Our starting design is a 91-residue minibinder against a bacterial intradiol ring-cleavage dioxygenase. All structures and binding outcomes here are computed, not measured.

Target: MRAWMLILFGLSLFGTPSLAQDYACPPTPEDEMGPFYRPGAAVRARVGSGYIVAGQVLSAGDCRPLAKARIEYWLTNEYGRYSHSHRGTIFSDGAGRYRFETNPPGHYTGRPPHIHLRISAPGHHTLVTQHYPKKGETRAEFDLVLRPSTPD

Starting design: ETEEERREREIKEEAKEIKEYLKEYYKKKHGSKKEQKAFYEMLDDFKEELEDELREAGDDPDEHDEIFQRLFIEYFKEFKKENNSDLKLNF

The binder's helix 1 lies along the target loop from E32 to P39. Helix 3 reaches from target F36 and R38 across to Y82–R87, and the binder's tail ends near target Y82 and H114. Every edit is to the binder, and each variant is compared with the parent sequence, the best design so far.

Do D65N and F72I, both in helix 3, cost us any binding? D65 forms salt bridges with target R38 and R87, while F72 rests on target P35 and F36.

Result: Yes, predicted binding drops sharply. N65 hydrogen-bonds to target R87 but cannot form salt bridges, and I72 loses target P35. Both the missing charge and the missing ring may matter.

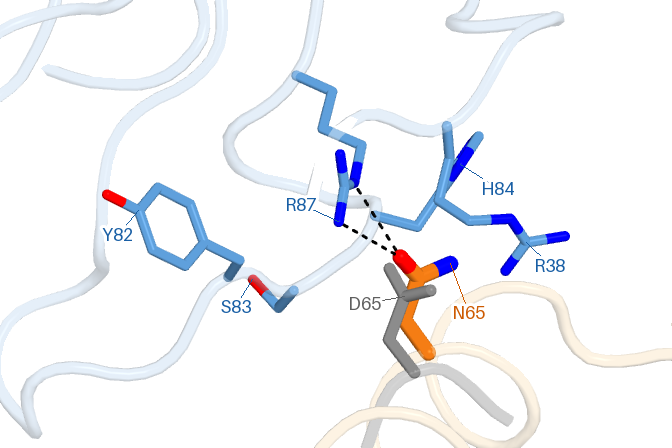
D65N near target R38, H84 and R87, with the old side chain gray, the new one orange and target residues blue. Each close-up shows one of several predicted models, with close polar atoms joined by dashes; the text follows the consensus of the predictions, so the two can differ.

Could Y21F in helix 1 and L89K in the tail boost affinity? Y21 lies against target M33, P35 and Y37 and hydrogen-bonds to the G34 backbone. L89 touches target P35.

Result: No, predicted binding falls. F21 keeps the packing but lacks the hydroxyl for the hydrogen bond, and K89 finds no lasting partner. Either loss could be responsible.

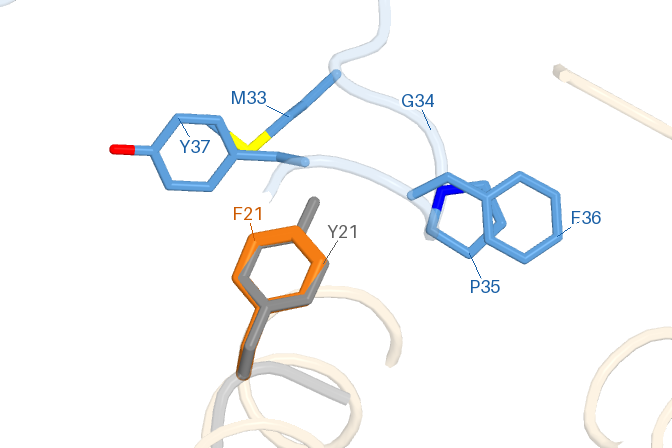
Y21F beside target M33 through Y37.

We need a binder at least as good as the parent sequence. Does D65R with Q69N clear that bar? D65 pairs with the target's arginines, and Q69, also in helix 3, contacts target F36 and hydrogen-bonds to the Y82 backbone.

Result: No, it falls far short in the prediction, with no reliable placement. R65 would plausibly repel the arginines, and N69 may be too short to reach the backbone.

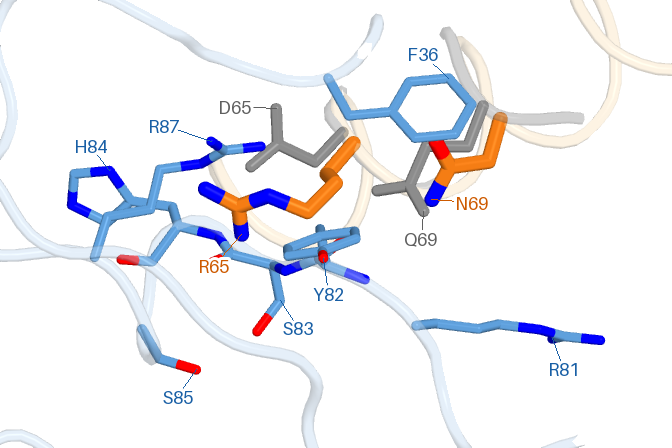
D65R and Q69N, laid onto the parent's pose, near target F36, Y82 and R87.

Are L22F and D65A harmful or helpful? L22 in helix 1 touches target P35, and D65 hydrogen-bonds to the target H84 backbone besides making its salt bridges.

Result: Very harmful, apparently, and the model cannot settle on a binding position. Alanine offers none of aspartate's polar chemistry, and F22 may add crowding.

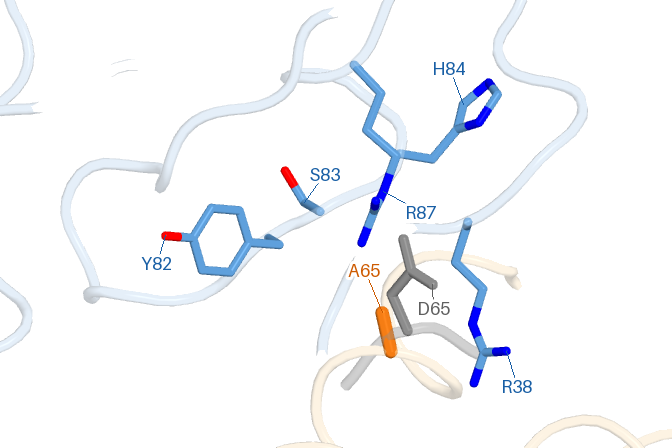
D65A near target R38, H84 and R87.

Do P61L and N90D make this binder stickier? P61 in helix 3 sits against target H84, and N90 in the tail hydrogen-bonds to target E32.

Result: Yes, it is predicted to be stickier, and this becomes the parent sequence. L61 stays on target H84, which D65 now also packs against. D90 trades target E32 for R111. An acid may suit that positive neighbor, though neither edit is tested alone.

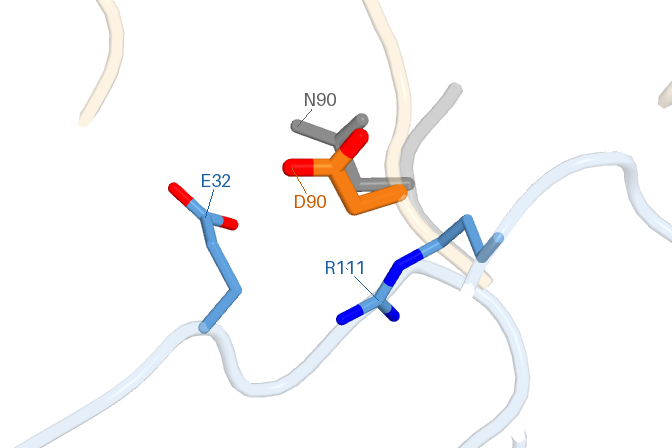
N90D with target E32 and R111.

Does Y21F with Q69T lose or gain affinity? Y21 hydrogen-bonds to the target backbone at G34. Q69 does so at Y82 and, in this parent, touches target F36 and R81.

Result: It loses much of its predicted affinity. Both hydrogen bonds disappear, and T69 reaches only target F36. Losing backbone anchors on separate loops probably loosens the fit.

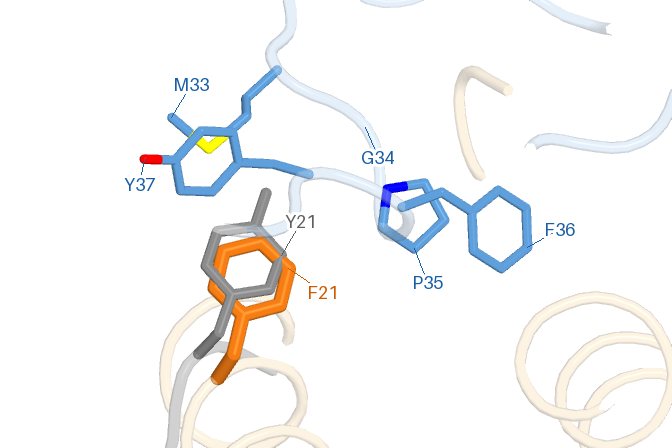
Y21F along target M33, G34, P35 and Y37.

Does Y21F cost us anything when paired with I73F? Y21 holds the target's M33–Y37 stretch, and I73 in helix 3 leans on target F36.

Result: Yes, the predicted loss is large. F21 again lacks its hydrogen bond, while F73 still meets target F36. The bigger ring may fit poorly, but the contacts do not explain so steep a drop.

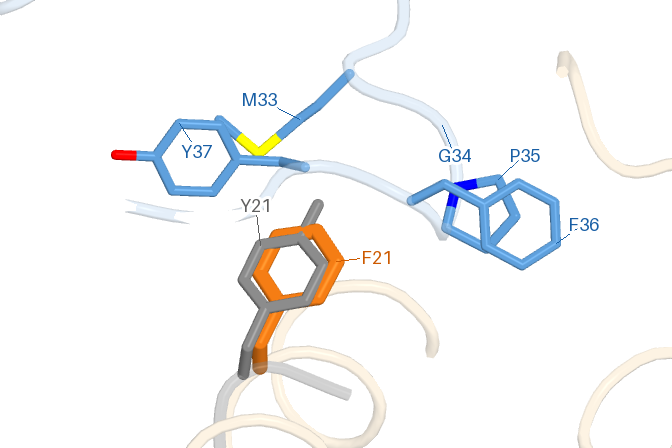
Y21F next to target G34, P35 and Y37.

Could Y25E and F72L strengthen binding? Y25 in helix 1 covers target G34 and P35, and F72 covers target P35 and F36.

Result: No, they likely reduce it greatly. L72 keeps its partners, but E25 only grazes target E32 and M33, bringing acid near acid. The target's proline probably prefers broad aromatic faces.

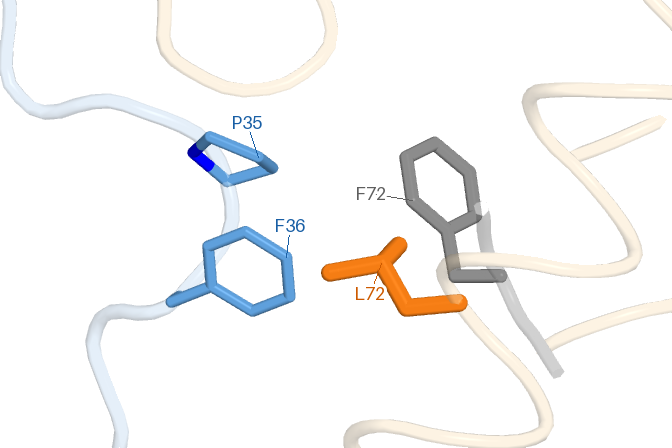
F72L against target P35 and F36.

Does F68W with Q69W at least match the parent sequence? F68 in helix 3 lies on target F36 and R38, and Q69 contacts target F36, R81 and Y82.

Result: No, it is predicted to fall far short, and no convincing bound arrangement emerges. Adjacent tryptophans may simply be too bulky here.

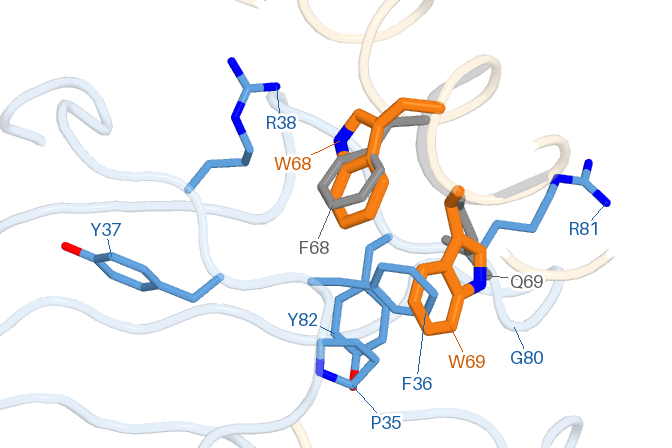
F68W and Q69W, laid onto the parent's pose, near target F36, R38, R81 and Y82.

Do E17Y and D65Q harm or help? E17 in helix 1 touches target P39 and forms a salt bridge with target R38, an arginine it shares with D65.

Result: They do great harm, by prediction. Y17 retains target P39 and Q65 hydrogen-bonds to target R87, but neither is charged. As with N65, an amide seems a poor substitute for the acid.

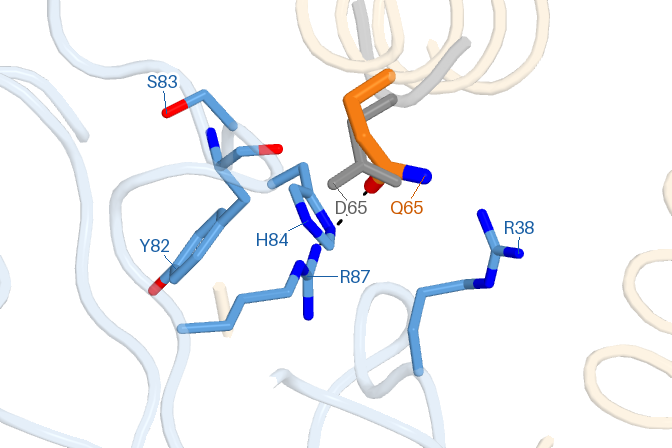
D65Q near target R38, S83, H84 and R87.

Is the binder stickier with L61Y and Q69M? L61 rests on target H84, and Q69 hydrogen-bonds to the target Y82 backbone.

Result: No, the model finds it much less sticky. Y61 keeps target H84, and M69 packs against target F36, R81 and Y82 without the hydrogen bond. E17 also loses hold of target R38. Packing alone may not replace glutamine's amide.

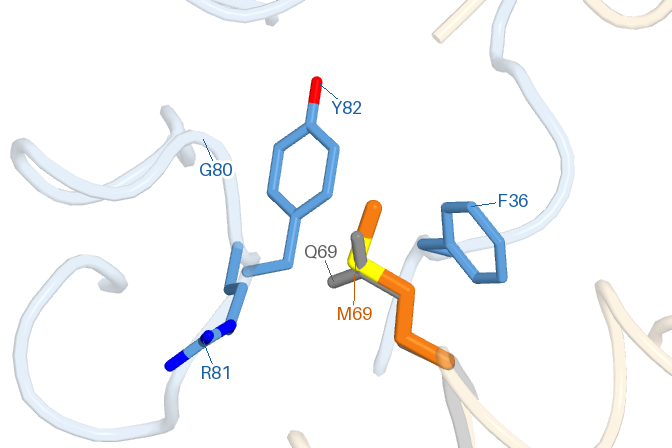
Q69M among target F36, R81 and Y82.

Which way does affinity move with I18D and Y21L? I18 in helix 1 lies against target R38, and Y21 spans target M33 to Y37.

Result: Predicted affinity goes down. D18 gains a salt bridge with target R38, but E17 and D65 lose theirs, suggesting that the acids compete. L21 touches target Y37 and P39, abandoning M33 through P35.

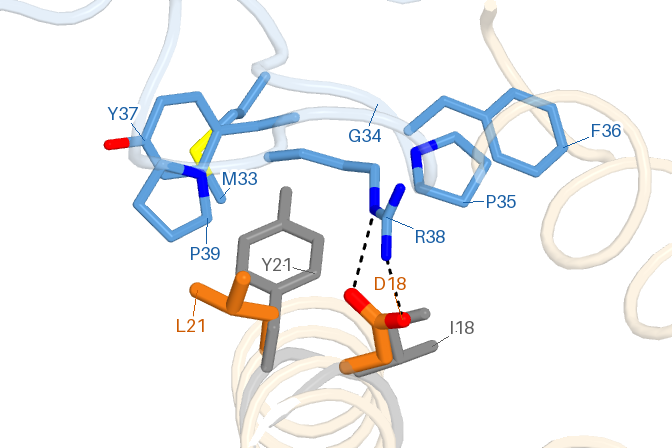
I18D and Y21L along target M33 through P39.

Do we pay a price for Y21F with D65T? Y21 bonds to the target G34 backbone, and D65 engages target R38, H84 and R87.

Result: Yes, a heavy predicted price, and the binder's position becomes uncertain. Threonine lacks the charge and phenylalanine the hydroxyl, so both helices probably lose an anchor.

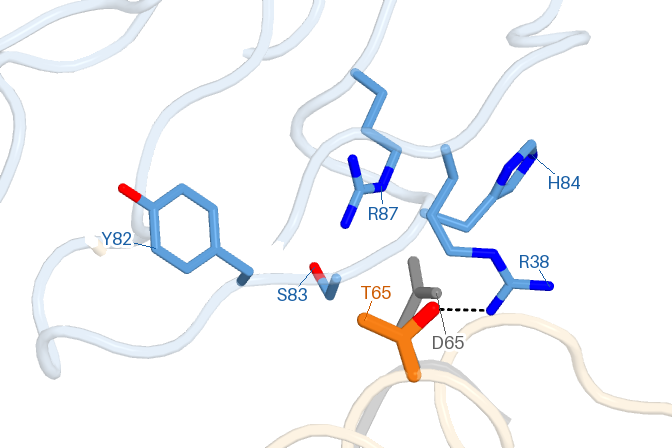
D65T near target R38, H84 and R87.

Could Y25A and L89K improve binding? Y25 and L89 both contact target P35, and Y25 also covers target G34.

Result: No, they likely weaken it a great deal. A25 only brushes target M33 and G34, and K89 shifts to target F36. Y21 also loses its hydrogen bond, so Y25 may help seat its neighbor.

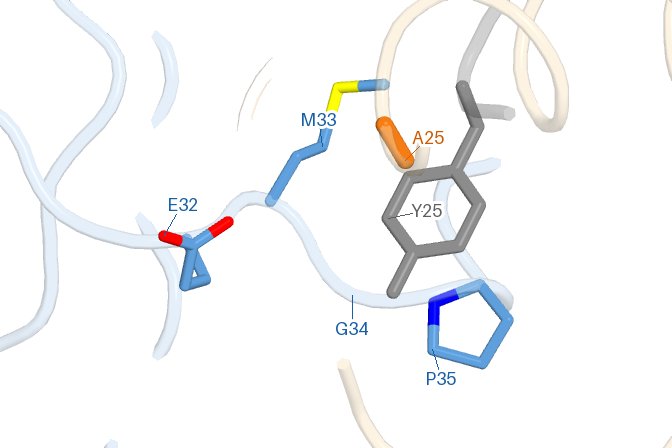
Y25A beside target E32 through P35.

Do E17D and I18M meet the standard of the parent sequence? Both original residues contact target R38, and E17 also touches target P39.

Result: No, the prediction puts the variant far below it. M18 still lies on target R38, but D17 makes no persistent contact. The charge is unchanged, so the shorter reach may be at fault.

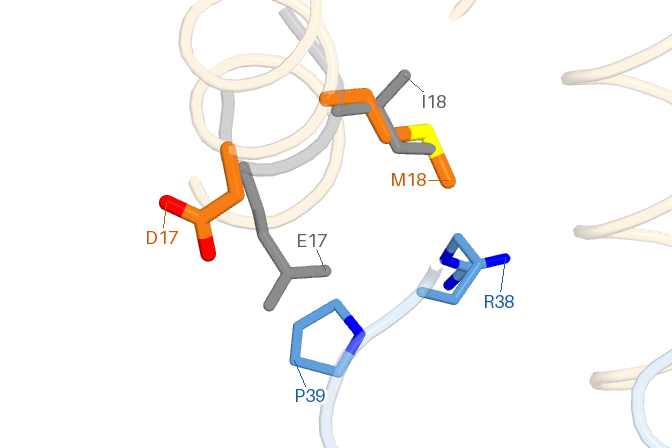
E17D and I18M near target R38 and P39.

Are H30F and Q36R harmful or helpful? The binder's H30 is in the loop after helix 1 and its Q36 is in helix 2, and neither has a stable contact with the target.

Result: Helpful, apparently, and the predicted gain makes this the parent sequence. The new residues do not engage the target either, but Y25 gains a hydrogen bond to target E32 and packing on M33. The effect may be indirect, through the positioning of helix 1.

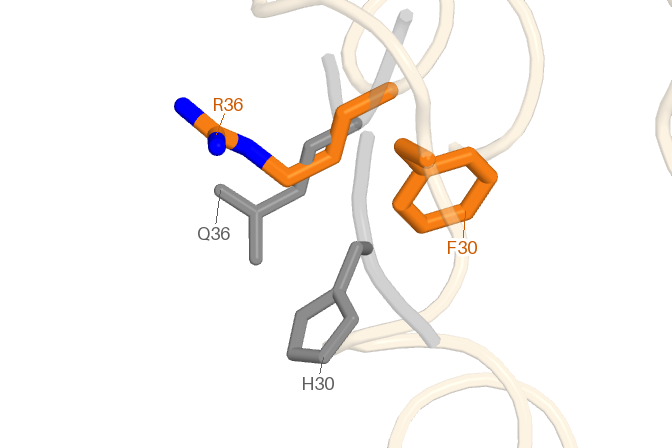
H30F and Q36R, with no target residue close enough to draw.

Do I18E and F91M make the binder stickier? I18 lies on target R38. The terminal F91 packs against target P35, F36 and Y82, and its backbone hydrogen-bonds to target Y82 and H114.

Result: No, it is predicted to be less sticky. M91 keeps those partners and adds target T109 and H116. E18 pairs with target R38, but D65 and F68 lose that arginine. As with D18, the added acid may disrupt existing contacts.

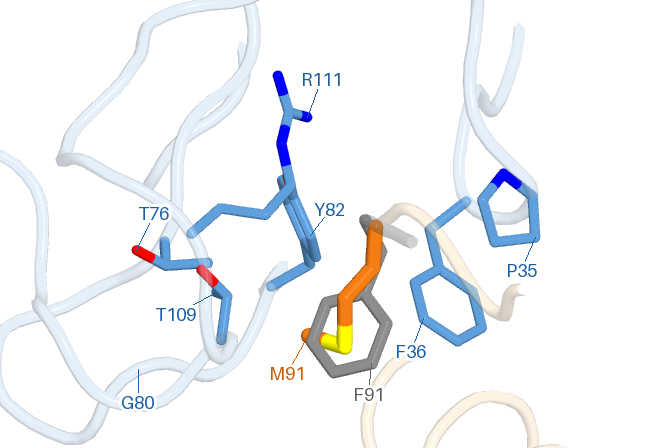
F91M near target P35, F36, Y82 and T109.

The best design overall carries P61L, N90D, H30F and Q36R. It is predicted to bind far better than the start, with a confidently modelled interface.

Final design: ETEEERREREIKEEAKEIKEYLKEYYKKKFGSKKERKAFYEMLDDFKEELEDELREAGDDLDEHDEIFQRLFIEYFKEFKKENNSDLKLDF

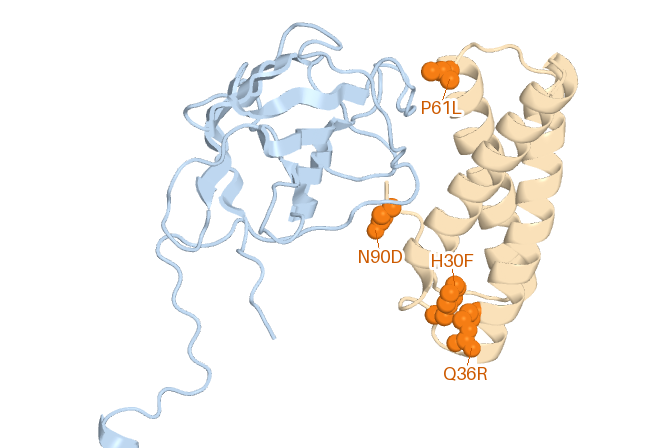
The final complex, with the target pale blue, the binder pale orange and side chains that differ from the start as orange spheres.

So what does this target want? Because the edits come in pairs, each position's role is an inference. The predictions favor aspartate at binder position 65, between target R38 and R87, and glutamate at 17 to reach target R38. They favor tyrosine at 21 and glutamine at 69, which hydrogen-bond to the target backbone. Around target P35 and F36, they favor the binder's aromatic Y25, F68, F72 and F91, supported by L22 and I73.

The predictions argue against removing the charge at binder position 65, shortening 17, adding an acid at 18, stripping the rings from 25 or 72, or crowding 68 and 69. The modelled gains come from the edges of the interface and beyond, with these central residues left intact.